Engineer: The target is the bacterial thiamine biosynthesis protein ThiS: MVRVEMTPHLYRFFPALEKLEIEVPAGSVAEVVQAIDNIAPGFCDYVLDERGALRRHVLISVNDTVVIDRKTLSDQVADGGTVYIFQSLTGG

The starting design is a 64-residue minibinder: MSLKEAIKEFDIAKEFFNDMVKNGFKGLSEEEKKKLIKFLIILLKFEIKALKKIYEEIKKEEKQ

Modelled complex:
Amino acid sequence: MVRVEMTPHLYRFFPALEKLEIEVPAGSVAEVVQAIDNIAPGFCDYVLDERGALRRHVLISVNDTVVIDRKTLSDQVADGGTVYIFQSLTGG
Amino acid sequence: MSLKEAIKEFDIAKEFFNDMVKNGFKGLSEEEKKKLIKFLIILLKFEIKALKKIYEEIKKEEKQ
């Protein structure tokens, strides 16, 4: 399982995620984001554009490494890893 | 490609850090402020890690 943590402003859009200990199956970053959307519908639409690329107002890391490939989100997250999701507030 | 990647990591982390410091505390509860500070610390760790990578790459080039 992979742990997911996010900045608190995302809870304003997705209150179902607030105060959850979010754990999802290991996989690509894209698969992790999809698993969060299954918990809180609309999450993918908020963080991804229509091509599945990460929107400019969002930063994702796998443990201590920033995800640079924002187009494919193909970076793998191993069991026991943590995905951090950050939101820019300037609307990006 | 390691140097270019490290510079990208630094720039992205710095951009998000500055935005959250400037804009991120308004309207937050005390618990939410604590969580935001945790994420600010994480962003600083990304910046430090990226700067260490940049430093190492510059040192390799100085030997040439």

Where do they meet?

Analyst: Two binder helices cover target strands carrying Leu59, Val66, Tyr84 and Phe86. Helix 1 also reaches the target's Ile68 and Ser88–Thr90 loop, while helix 2 forms salt bridges with its Glu5, Arg12 and Asp64. All structures and binding outcomes here are computed, not measured.

Engineer: Suppose Ile12→Leu enters the binder. What happens to binding?

Analyst: It likely improves, and this variant becomes the template, the design that further mutations build on. In helix 1, isoleucine rests against target Leu59, whereas leucine brushes Leu59, Val66, Ile68 and Arg70. Its shape may suit this largely hydrophobic patch better.

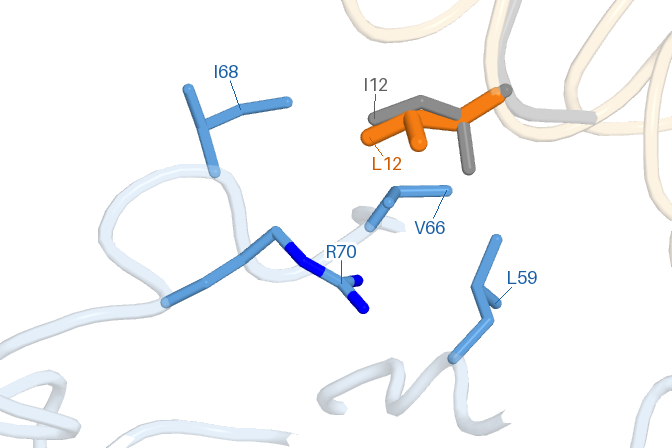
Ile12→Leu, old side chain gray and new orange, with target Leu59, Val66, Ile68 and Arg70 in blue. These views use one predicted model apiece and draw its polar contacts as dashes; only those that persist from model to model count as bonds in the text.

Engineer: With Lys53→Arg, would the binder hold on more firmly?

Analyst: No, about as firmly, by prediction, so lysine stays. Neither side chain makes a lasting target contact from this helix 2 position.

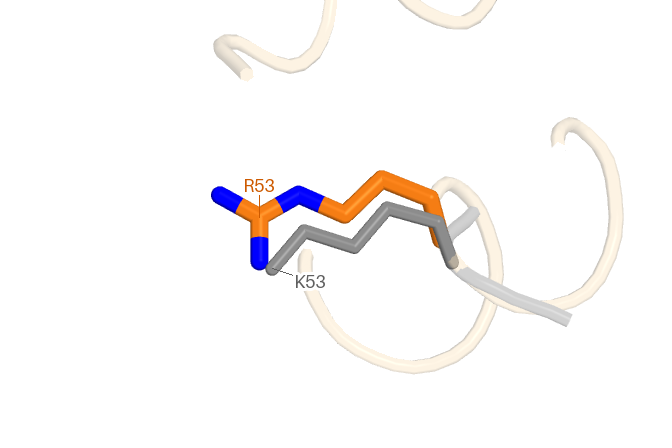
Lys53→Arg, with no target residue near enough to draw.

Engineer: How does Ile42→Trp compare with the template in affinity?

Analyst: It is predicted to fall far short. Tryptophan keeps this helix 2 position against target Tyr84 and Phe86 and adds Asp64, but binder Lys38 loses its salt bridge to target Glu5. The bulky ring may disturb the helix's seating.

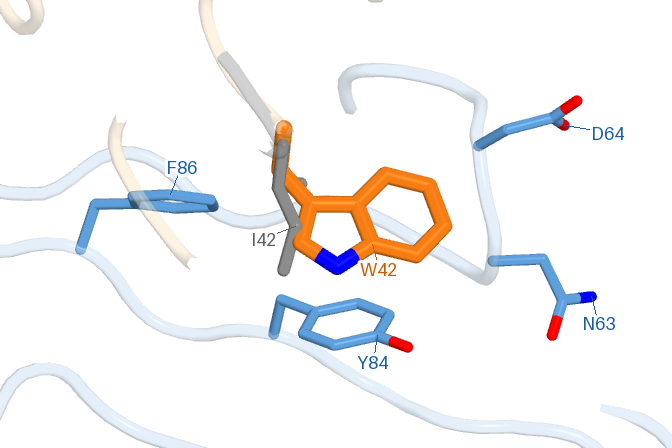
Ile42→Trp beside target Asp64, Tyr84 and Phe86.

Engineer: Give me the expected outcome of Asn23→Tyr.

Analyst: Likely comparable to the template, which stays. Asparagine in helix 1 touches target Leu89, and tyrosine adds Thr90 without evident benefit.

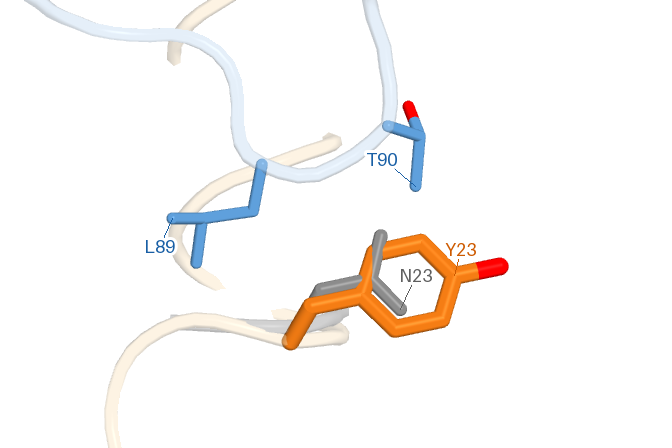
Asn23→Tyr with target Leu89 and Thr90.

Engineer: So if I introduce Phe16→Thr and Asn23→Tyr together, does binding go down?

Analyst: Yes, predicted binding drops sharply. From helix 1, Phe16 spans target His57 to Leu59 and Phe86 to Ser88; threonine retains only Leu59 and Phe86. Binder Tyr23 still meets target Leu89 and is neutral alone, which implicates the lost ring on this template, by itself or combined with the tyrosine.

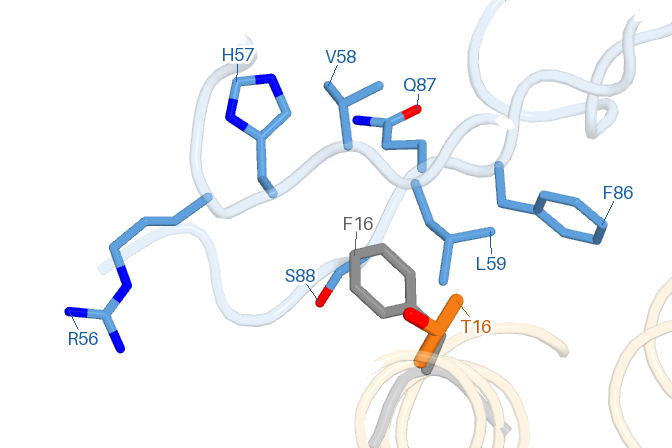
Phe16→Thr with target His57, Leu59, Phe86 and Ser88.

Engineer: Suppose the binder takes Phe16→Tyr and Asp19→Gly. What follows?

Analyst: Binding is expected to weaken greatly. Tyrosine keeps the ring's contacts and adds hydrogen bonds to the target backbone at Arg56, Val58 and Leu59. Glycine, a turn along, gives up aspartate's hydrogen bonds to target Ser88, Leu89 and Thr90 and may loosen the helix. Either mutation could be responsible.

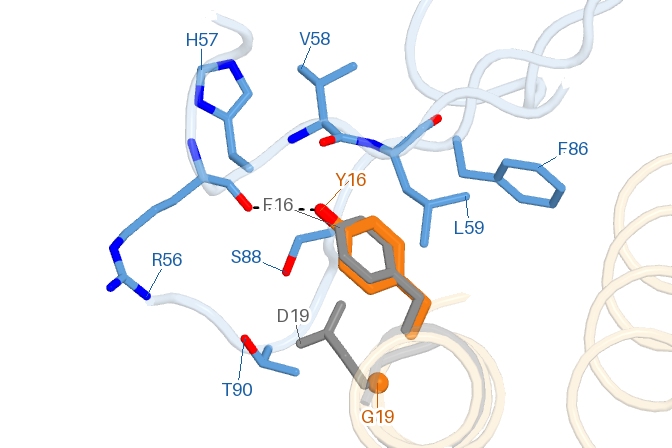
Phe16→Tyr and Asp19→Gly with target Arg56, Val58, Leu59, Ser88 and Thr90.

Engineer: Would Phe39→Trp give a firmer hold?

Analyst: No, the modelled hold is less firm. Both rings reach from helix 2 to target Glu5, Met6, Thr7, Tyr84 and Phe86. However, binder Met20 loses target Thr7 and Phe86, suggesting that the larger ring displaces its neighbours.

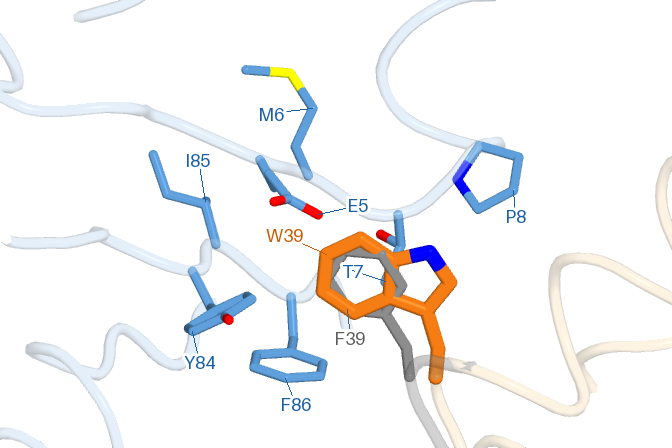
Phe39→Trp against target Glu5, Met6, Thr7, Tyr84 and Phe86.

Engineer: How does a variant with Gly24→Asn and Lys35→Glu compare?

Analyst: It outperforms the template in predicted affinity, and both mutations carry forward. In helix 1, glycine's backbone hydrogen bond to target His9 gives way to asparagine's bonds with the backbone of Gln87 and Leu89. In helix 2, glutamate loses lysine's hydrogen bond to target Tyr11 and lies against Pro8, near the like-charged Glu5. The new loop bonds are a plausible benefit, but neither mutation is isolated.

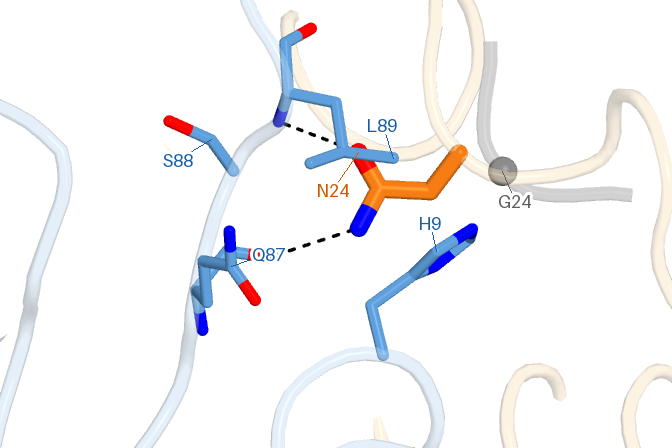
Gly24→Asn with target His9, Gln87, Ser88 and Leu89.

Engineer: What is the expected result of Asn23→Leu with Glu32→Tyr?

Analyst: Likely impaired binding. Leucine still touches target Leu89. Tyrosine, in helix 2, keeps target Pro8 but forfeits glutamate's salt bridge to Arg12. That may explain the decline, though leucine could contribute.

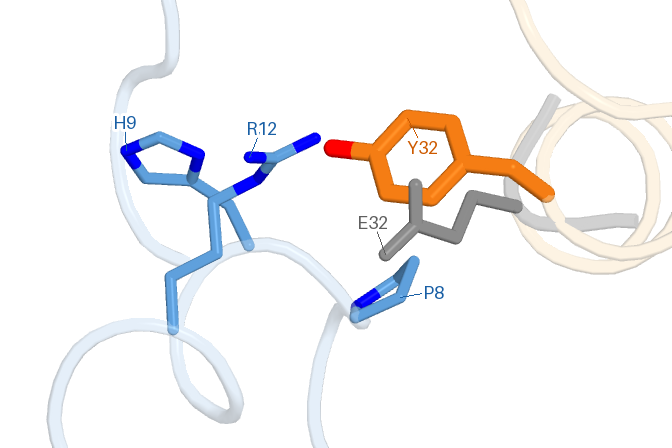
Glu32→Tyr beside target Pro8, His9 and Arg12.

Engineer: If I introduce Lys49→Tyr, does binding go down?

Analyst: Yes, it drops in the prediction. Lysine in helix 2 forms a salt bridge with target Asp64 and a hydrogen bond with Thr65. Uncharged tyrosine finds no stable partner, so the positive charge probably matters.

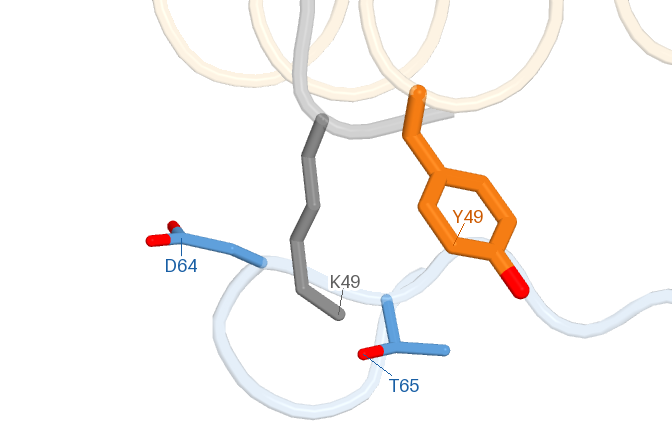
Lys49→Tyr with target Asp64 and Thr65.

Engineer: Suppose Asp19→Leu and Asn24→Gly go in together. What happens?

Analyst: Predicted binding weakens. Binder Asp19 only grazes target Ser88 in this template, and leucine settles against Ser88 and Thr90. Glycine regains target His9 but loses the bonds to Gln87 and Leu89. This fits a useful role for asparagine without proving it.

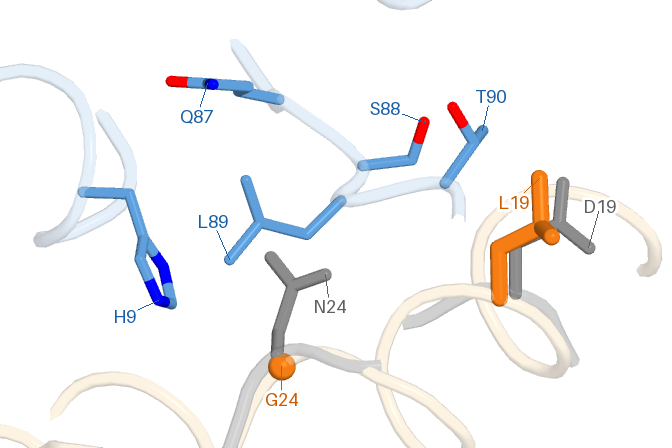
Asp19→Leu and Asn24→Gly with target His9 and Gln87 through Thr90.

Engineer: Would Asp19→Ser with Asn24→Asp hold the target more firmly?

Analyst: No, less firmly, as modelled. Serine hydrogen-bonds to target Ser88 and Thr90. Aspartate bonds to target His9 and Leu89 but loses Gln87, perhaps because its side chain, unlike asparagine's, cannot donate a hydrogen bond. Each mutation's share is unresolved.

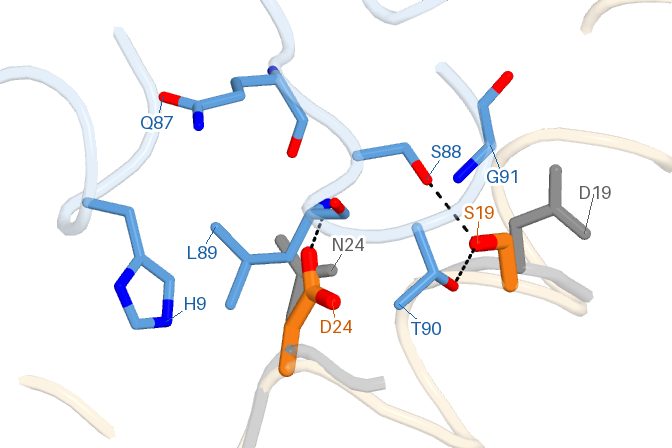
Asp19→Ser and Asn24→Asp with target His9 and Gln87 through Gly91.

Engineer: How does the binder's Glu5→Trp compare with the template?

Analyst: Its predicted affinity falls short. Either residue touches target Ile68 from helix 1, but with tryptophan, binder Glu9 loses its hydrogen bond to the target's Val66 backbone, and binder Leu12 loses target Ile68 and Arg70. The added bulk may unsettle this stretch.

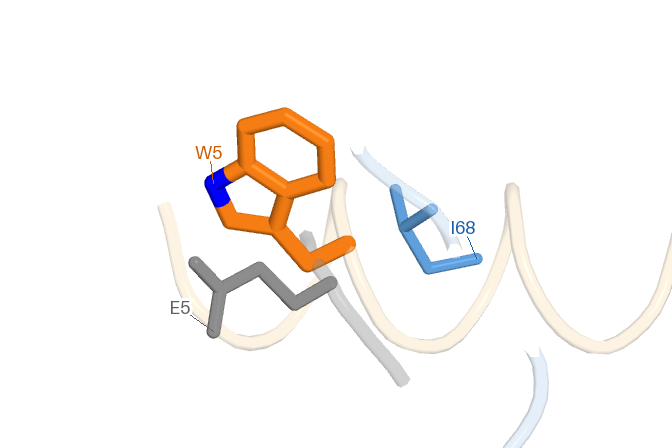
Binder Glu5→Trp beside target Ile68.

Engineer: Give me the expected outcome of Phe46→Leu.

Analyst: Likely improved, and leucine joins the template. From helix 2 it keeps target Ser61, Asp64, Val66 and Phe86 and adds Thr65. Binder Asp19 gains a hydrogen bond to target Thr90, while binder Lys49 loses one to Thr65. A smaller hydrophobic side chain may fit more comfortably here.

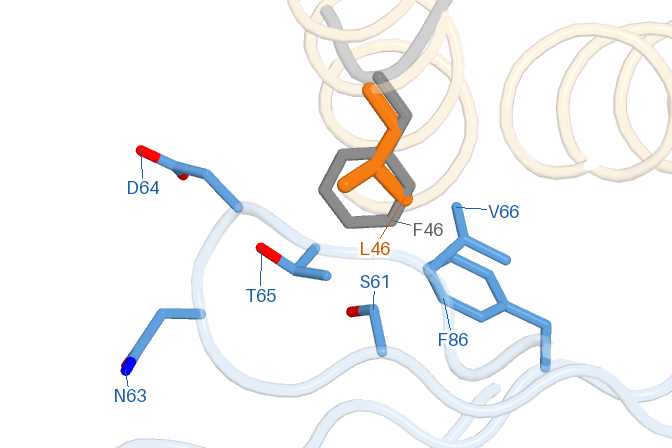
Phe46→Leu among target Ser61, Asp64, Thr65, Val66 and Phe86.

Engineer: So if I introduce Phe16→Thr alone, does binding go down?

Analyst: No, predicted binding holds steady, and the template keeps phenylalanine. Threonine retains target Leu59 but loses His57, Val58 and Ser88. The contacts don't explain why this is tolerated when the pairing with Asn23→Tyr is so costly. Perhaps the present template depends less on the ring, which already lacks its contacts with target Phe86 and Gln87.

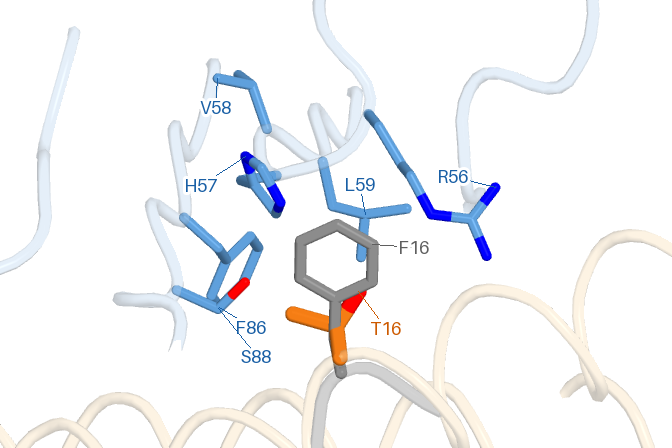
Phe16→Thr with target His57, Val58, Leu59 and Ser88.

Engineer: Suppose the binder takes Leu43→Val and Leu46→Val. What happens to binding?

Analyst: It is expected to weaken greatly, so both leucines stay. Binder Val43 only skims target Leu59 and Phe86, where leucine rests against Phe86. Binder Val46 keeps target Asp64 and Val66 but loses Ser61, Thr65 and Phe86. Valine may be too short, and it suits helices less well, though the two effects cannot be separated.

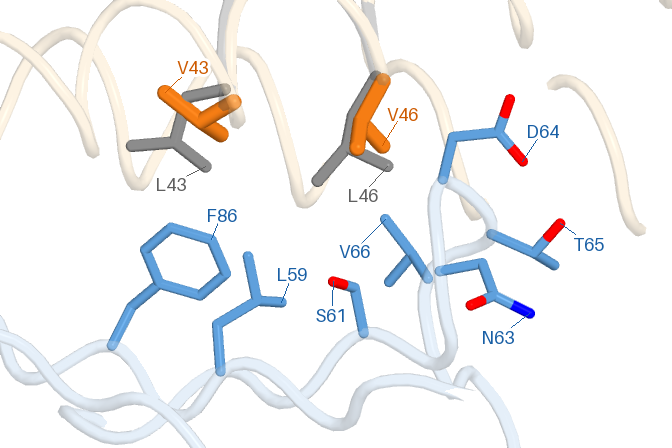
Leu43→Val and Leu46→Val with target Leu59, Ser61, Thr65, Val66 and Phe86.

Engineer: Which design comes out best?

Analyst: The one carrying Ile12→Leu, Gly24→Asn, Lys35→Glu and Phe46→Leu. It is predicted to bind far better than the start, with a confidently modelled interface: MSLKEAIKEFDLAKEFFNDMVKNNFKGLSEEEKKELIKFLIILLKLEIKALKKIYEEIKKEEKQ

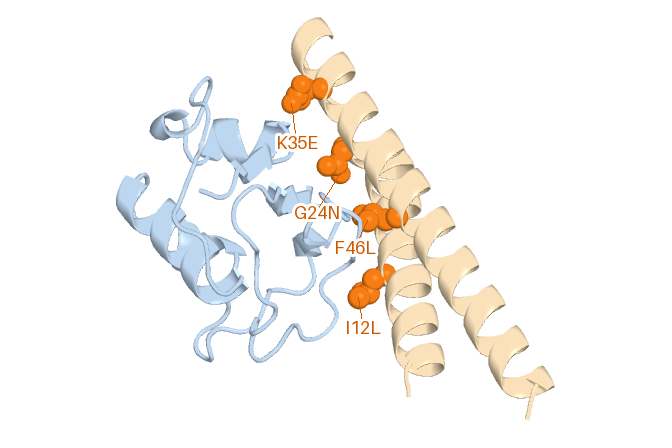
The final complex, target pale blue and binder pale orange, with side chains that differ from the start as orange spheres.

Engineer: What does this target want from a binder?

Analyst: The predictions favor closely sized hydrophobic side chains over the target's strands: binder Leu12, Phe39, Ile42, Leu43 and Leu46. Binder Phe16 makes broad contact too, although threonine is tolerated there in the final design.

Around that core, they favor a positive residue at binder position 49, facing target Asp64. Less directly, they support binder Asn24 bonding to the target backbone at Gln87 and Leu89, an acid at position 32 facing target Arg12, and a base at 38 facing target Glu5.

They disfavor tryptophan at binder positions 5, 39 and 42, valine at 43 and 46 together, and Tyr16 paired with Gly19. Extra bulk and new hydrogen bonds are no assurance of better predicted binding when contacts elsewhere are lost.